# Mutating a minibinder against a bacteriocin immunity protein

The target is a bacteriocin immunity protein from Eubacteriales.

Target sequence: MGNSEKLSRKEKRELVENNLLARVYDLILNEQTSEEERSNLVEFKNAVESGKDFQLETMKLAENLRQLALRKFKHKEKLSDEVSKFYMDISTTGLFEKNLAIGLCATKFWLQ

Starting binder sequence: QELVDLHYEVDREAKKVVKKHAGSRIARIVRREFHRLDLAVLEFLLNFPLDGESDEEAEKEAERLMSLSRKLLKILKKLN

Folding the sequences together gives this model.
């Protein structure tokens, strides 16, 4: 079997990050994605591609999508299905929860 | 709609406590506990049928989340 290649912790993280970015591209191109959702996803894509910290930008994206979801719920709407699934996936990761606990998030969205 | 309004209130109060107690263990605990509640509430809302029809299980879960939200809100207001 060819899946026994050992990856360093850094290489595993980079693989996860690349997969997340690929999902973001798919979501941006998905016709079901609303304009508001797409705008947030494009902002994330541009930020990480310009060299900003991937983990921090993921947390910013999650907060932006969370706020958008709540606004939509008040109008009896939802995030699109695939963006909803993406949001729950990124918000439940152990890395996300660790970063949240140590306060890595931009002070602005926690201290507003 | 009732759950959403309550969740906004918990969100606001949690942010106030985190700001007041910035860098403390209290702020870290509040971030964690609110995140747990937030995930549960949003998962419920994201799976809630838009046509407005609900069943007994959905109503029970909504009430459970309302109860948890009120309990956390009470604690947050005492910490603020």
């Amino acid at each position: 079997m060819g899946n026994s290649e050992k990856l360093s912790r850094k290489e595993k993280r980079e693989l996860v990050e690349n997969n997340l970015l690929a999902r973001v591209y798919d979501l941006i191109l998905n016709e079901q994605t609303s304009e508001e959702e797409r705008s947030n996803l494009v902002e994330f894509k541009n930020a990480v591609e310009s060299g900003k910290d991937f983990q921090l930008e993921t947390m910013k994206l999650a907060e932006n999508l969370r706020q958008l979801a709540l606004r939509k719920f008040k109008h009896k709407e939802k995030l699109s299905d695939e963006v909803s699934k993406f949001y729950m996936d990124i918000s439940t990761t152990g890395l996300f929860e660790k970063n949240l606990a140590i306060g890595l998030c931009a002070t602005k969205f926690w201290l507003q | 709609q009732e759950l959403v309004d309550l969740h906004y209130e918990v969100d606001r109060e949690a942010k106030k406590v985190v700001k007041k107690h910035a860098g403390s263990r209290i702020a870290r605990i509040v971030r964690r506990e609110f995140h747990r509640l937030d995930l549960a509430v949003l998962e419920f809302l994201l799976n809630f049928p838009l046509d407005g029809e609900s069943d007994e299980e959905a109503e029970k879960e909504a009430e459970r989340l309302m109860s948890l939200s009120r309990k956390l809100l009470k604690i947050l207001k005492k910490l603020n």

Every structure here is a computational prediction, and every outcome is calculated from the modelled interface rather than measured.

## Design 1: K19R

The starting binder is the first reference, and its Lys19, in helix 1, rests against target Leu111. Should you expect K19R to boost binding?

No, expect essentially no change. Arg19 trades that contact for a hydrogen bond to the backbone of target Trp110, while binder Leu46 loses touch with target Leu79. Gain and loss may cancel, and the reference stays.

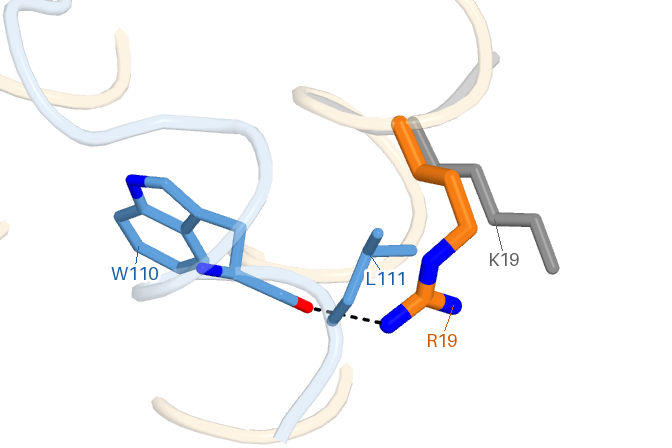
K19R, with the old side chain gray, the new one orange, and target Trp110 and Leu111 blue. Throughout, dashed lines are the polar contacts of just the one model drawn; the text follows the consensus of the predictions, so the two can differ.

## Design 2: D11E

Binder Asp11, in helix 1, forms a salt bridge with target Arg66 and a hydrogen bond with target Gln67. How would you describe the impact of D11E on binding?

Positive, according to the prediction. Glu11 keeps the salt bridge, gives up the hydrogen bond and sits near the like-charged target Glu63. Binder Lys15 loses its salt bridge to Glu63 but also escapes the like charge of Arg66. The longer acid may meet Arg66 at a better angle. This design becomes the reference.

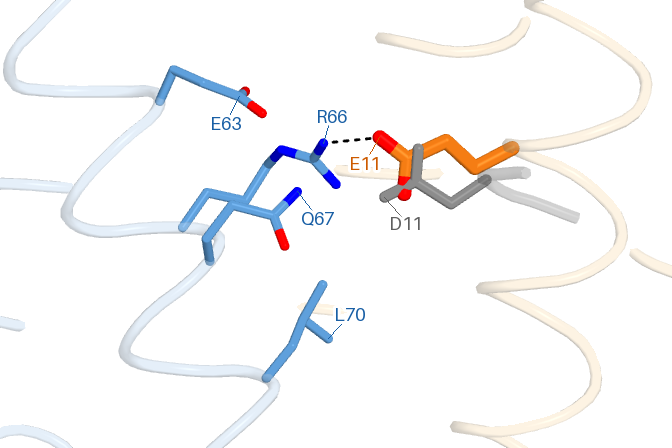
D11E beside target Glu63, Arg66, Gln67 and Leu70.

## Design 3: V4F

Binder Val4, early in helix 1, touches target Lys74. How would you rate V4F as a modification?

Harmful to predicted binding. Phe4 reaches target Leu70 and Phe73 as well as Lys74, but binder Asp5 loses its salt bridge to Lys74. Binder His7 and Leu42 also part from target Leu70 and Tyr87, respectively. The ring may displace more useful contacts than it makes, and Val4 stays.

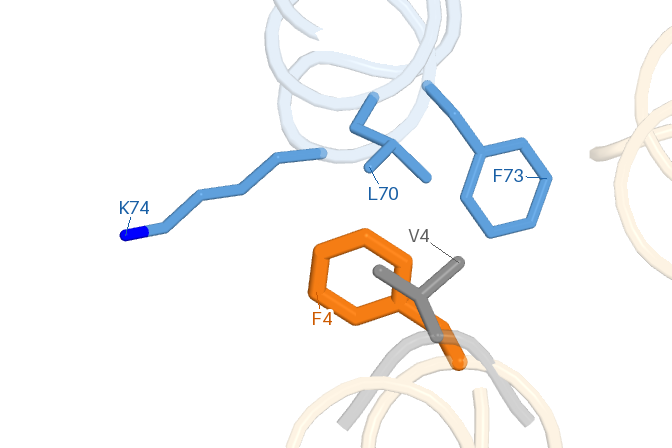
V4F beside target Leu70, Phe73 and Lys74.

## Design 4: E11Y

Binder Glu11 pairs with target Arg66, close to target Glu63. Does E11Y improve or worsen binding?

It greatly worsens predicted binding. The binder can no longer be placed reliably on the target, so no new contacts can be read. A bulky, neutral ring presumably cannot replace the acid opposite Arg66. Glu11 stays.

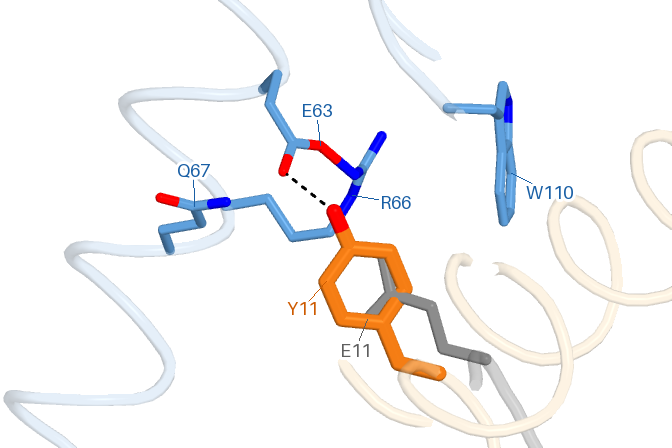
E11Y with target Glu63, Arg66, Gln67 and Trp110.

## Design 5: R31K

Binder Arg31, in helix 2, lies against target Ala101 and Gly103 and hydrogen-bonds to the Ala101 backbone. How does R31K change affinity?

It leaves computed affinity about the same. Lys31 leans on target Trp110 instead, as does binder Val18, and binder Lys15 reaches target Phe109. These contacts seem to offset those lost. The reference keeps Arg31.

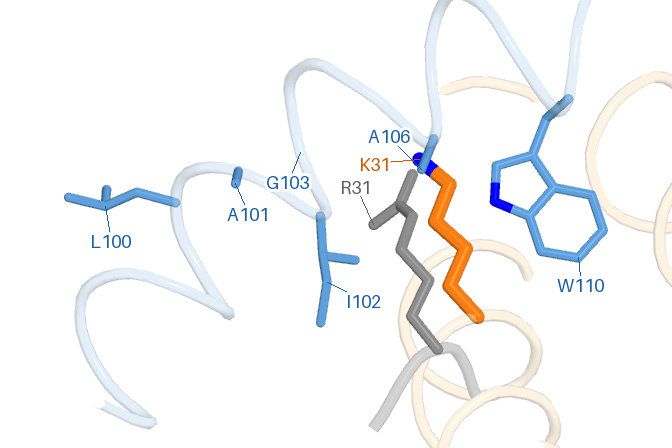
R31K with target Leu100, Ala101, Gly103 and Trp110.

## Design 6: V18Y + F48E

Binder Val18, in helix 1, has no lasting target contact, while binder Phe48, in a loop, hydrogen-bonds through its backbone to target Lys78. How does binding shift, if at all, with V18Y + F48E?

It is predicted to shift upward. Tyr18 settles against target Trp110 and Leu111, and Glu48 keeps the backbone bond. Binder Arg31 gains target Leu100 but loses target Gly103 and its bond to target Ala101. The new aromatic packing is a plausible cause, though neither mutation is tested alone. Both enter the reference.

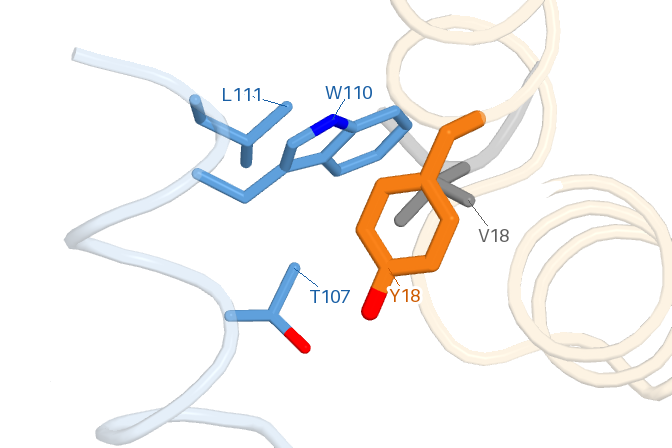
V18Y beside target Thr107, Trp110 and Leu111.

## Design 7: K19R

Binder Lys19, now next to Tyr18, still touches target Leu111. Should you expect K19R to boost binding in this setting?

No, again expect little change. Arg19 keeps the Leu111 contact and adds a hydrogen bond to its backbone, which may be worth little where water competes. Lys19 stays.

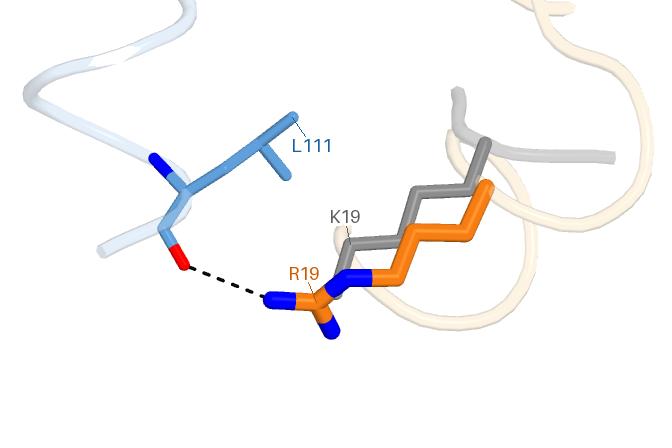
K19R beside target Leu111.

## Design 8: Y8R + F34A

Binder Tyr8, in helix 1, covers target Leu70 and Lys74, and binder Phe34, in helix 2, meets target Trp110. How would you describe the impact of Y8R + F34A on binding?

Strongly negative, in the prediction. Neither new residue holds a steady contact. Binder Tyr18 also loses target Leu111, and binder Arg31 loses Trp110. Removing both rings probably strips away hydrophobic packing, though each mutation's share is unknown. Neither is kept.

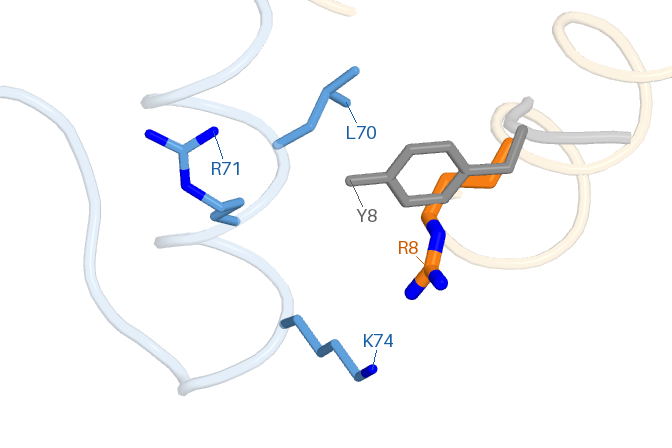
Y8R with target Leu70, Arg71 and Lys74.

## Design 9: E11R + L50M

Binder Glu11 bridges to target Arg66, and binder Leu50, in a loop, lies along target Glu77 and Lys78. How would you rate E11R + L50M?

Very harmful to predicted binding. No dependable arrangement of the complex emerges. A positive charge facing Arg66 is the likelier cause, but this pair cannot separate it from the loop mutation. The reference is unchanged.

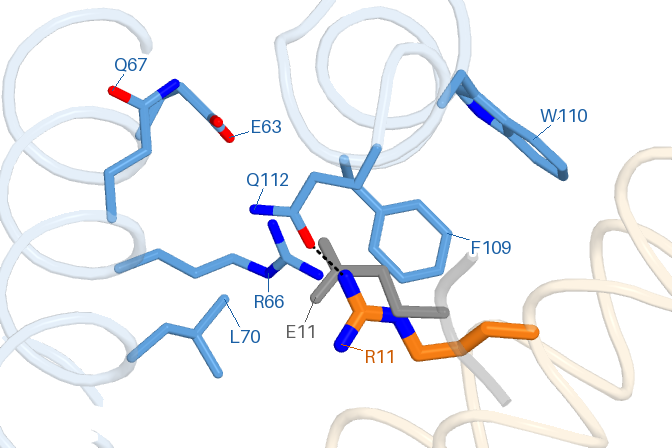
E11R with target residues including Glu63, Arg66 and Trp110.

## Design 10: L42P

Binder Leu42, in helix 2, nestles among target Leu70, Phe73 and Tyr87. Does L42P improve or worsen binding?

It is predicted to worsen binding severely, and the binder's position becomes uncertain. Proline lacks the backbone hydrogen-bond donor a helix needs, so it probably distorts helix 2 as well as removing a hydrophobic anchor. Leu42 stays.

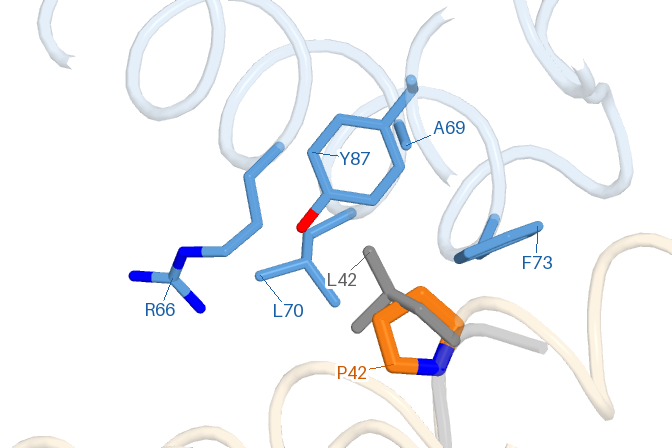
L42P laid onto the reference's pose, with target Leu70, Phe73 and Tyr87.

## Design 11: K15I

Binder Lys15, in helix 1, lies against target Trp110. How does K15I change affinity?

It lowers computed affinity. Ile15 touches target Phe109 as well as Trp110, but binder Lys19 loses target Leu111. A stiff, branched side chain may suit this spot less well than flexible lysine, which stays.

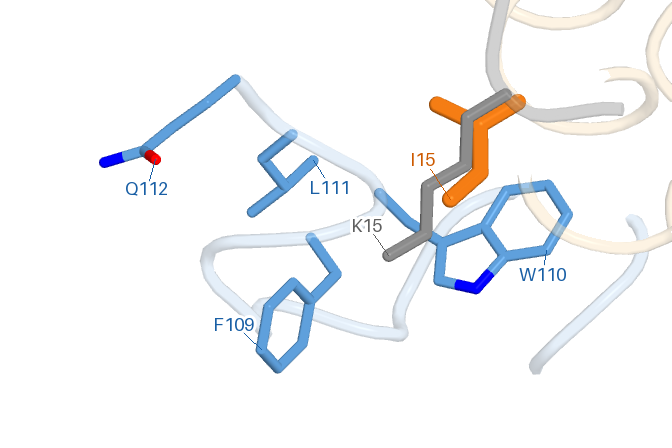
K15I beside target Phe109, Trp110, Leu111 and Gln112.

## Design 12: L46F

Binder Leu46, late in helix 2, contacts target Phe73, Leu79, Ser84 and Met88, and its backbone hydrogen-bonds to target Lys78. How does binding shift, if at all, with L46F?

Modelled binding shifts upward. Phe46 keeps all these contacts and extends to target Ala69 and Tyr87, while binder His35 gains packing against target Ser91. The ring appears to fill a largely hydrophobic pocket more completely. This design becomes the reference.

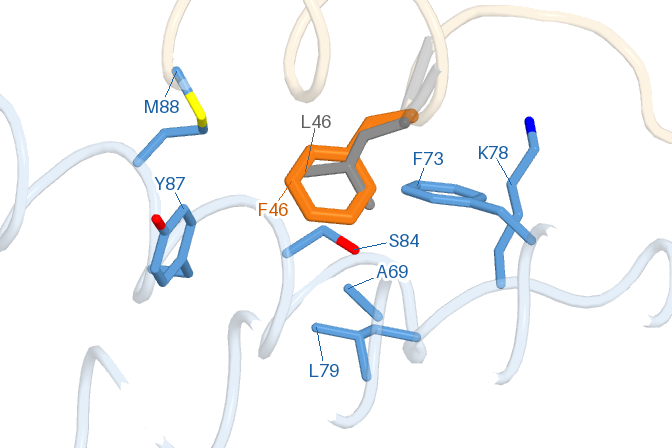
L46F among target Ala69, Phe73, Leu79, Tyr87 and Met88.

## Design 13: H35W

Binder His35, in helix 2, fits among target Ser91, Phe96, Glu97 and Leu100 and hydrogen-bonds to the Ser91 backbone. Should you expect H35W to boost binding?

No, expect a steep decline. Trp35 touches only target Gly103. Binder Val4 gains target Phe73, but binder Tyr8, Lys19 and Arg31 lose target Lys74, Leu111 and Leu100, respectively. Tryptophan is probably too large for the niche and unsettles the wider interface. His35 stays.

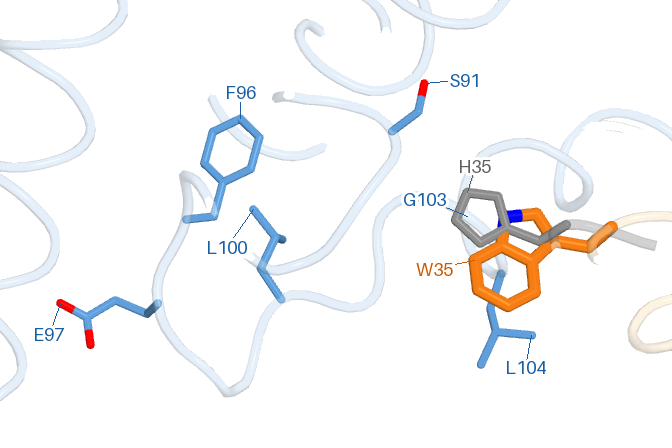
H35W with target Ser91, Phe96, Glu97, Leu100 and Gly103.

## Design 14: E11R

Binder Glu11 still pairs with target Arg66, near target Glu63. How would you describe the impact of E11R alone on binding?

Sharply negative, as predicted, with no trustworthy model of the complex. The charge reversal therefore does harm even without L50M. Repulsion from Arg66 probably outweighs any attraction to Glu63. Glu11 stays.

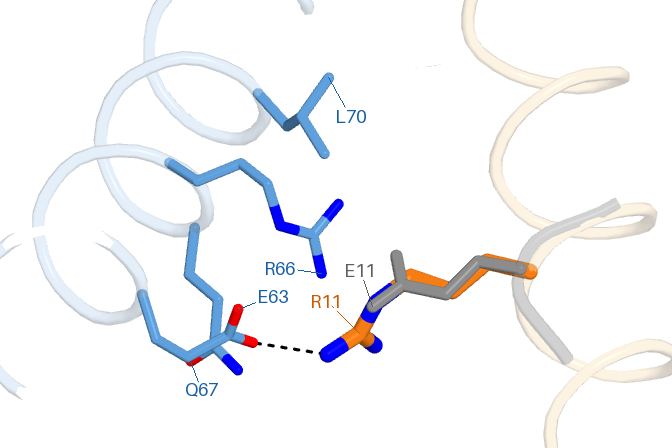
E11R with target Glu63, Arg66, Gln67 and Leu70.

## Design 15: Y8K

Binder Tyr8 lies across target Leu70 and Lys74. How would you rate Y8K?

Harmful to computed binding. Lys8 only grazes those residues, and binder Leu42 loses Leu70. Like the earlier arginine, lysine lacks a broad ring and brings positive charge toward Lys74, either of which could explain the poorer contact. Tyr8 stays.

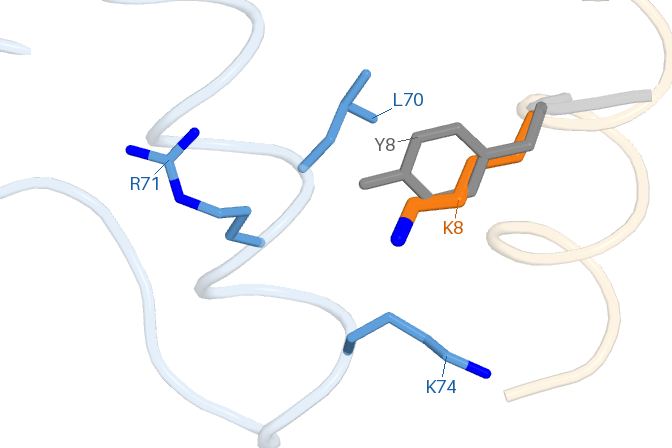
Y8K with target Leu70, Arg71 and Lys74.

## Design 16: A14R

Binder Ala14, in helix 1, sits against target Trp110. Does A14R improve or worsen binding?

It worsens modelled binding by a wide margin. Arg14 ends up near the like charge of target Arg66 and off Trp110. Binder Lys15 and Phe34 also lose Trp110, and binder Lys19 loses target Leu111. Crowding and repulsion probably both contribute. Ala14 stays.

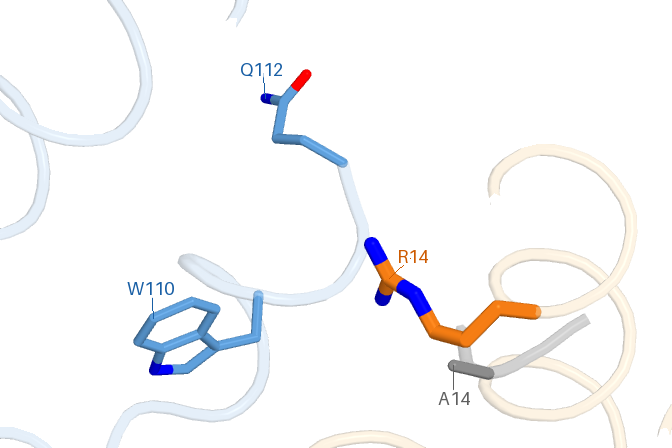
A14R with target Trp110 and Gln112.

## Design 17: E43I

Binder Glu43, in helix 2, touches target Met88. How does E43I change affinity?

It is expected to lower it. Ile43 still touches Met88, and the distant binder Tyr8 loses target Lys74. The contacts offer no clear explanation. Glu43 stays.

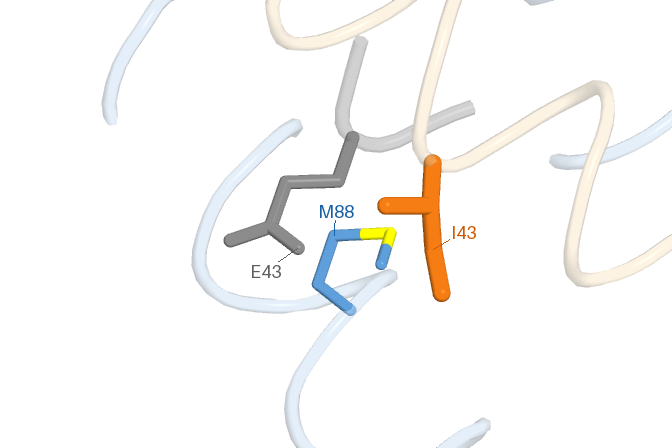
E43I beside target Met88.

## The final design: D11E + V18Y + L46F + F48E

Design 12 is the best overall. It is predicted to bind far better than the starting binder, and its interface is modelled with confidence.

Final binder sequence: QELVDLHYEVEREAKKVYKKHAGSRIARIVRREFHRLDLAVLEFLFNEPLDGESDEEAEKEAERLMSLSRKLLKILKKLN

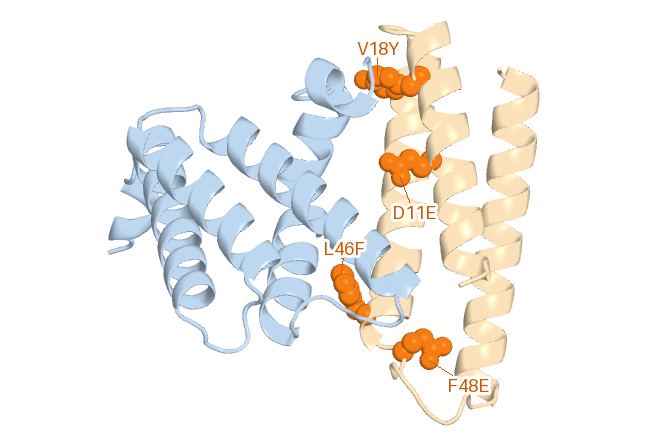
The final complex, with the target pale blue, the binder pale orange and the mutated side chains as orange spheres.

## What this target wants from a binder

On binder helix 1, the predictions favor an acid at position 11 facing target Arg66, with glutamate ahead of aspartate. They favor Tyr8 over target Leu70 and Lys74, and a small Ala14 and flexible Lys15 against target Trp110. Binder Tyr18 adds packing there, although its benefit is seen only together with Glu48.

On binder helix 2, they favor His35 at target Ser91, Leu42 against target Leu70 and Tyr87, and Phe46 in the pocket lined by target Phe73, Tyr87 and Met88. Binder Phe34 meets target Trp110 and binder Asp38 pairs with target Arg66, but neither is tested alone.

The predictions argue against positive charge at binder positions 8, 11 and 14, tyrosine at 11, proline at 42, and isoleucine at 15 or 43. Exchanging lysine and arginine at 19 or 31 makes little difference. Extra bulk is favored where it appears to fill available space, as at 46, and disfavored where it displaces existing contacts, as at 4 and 35.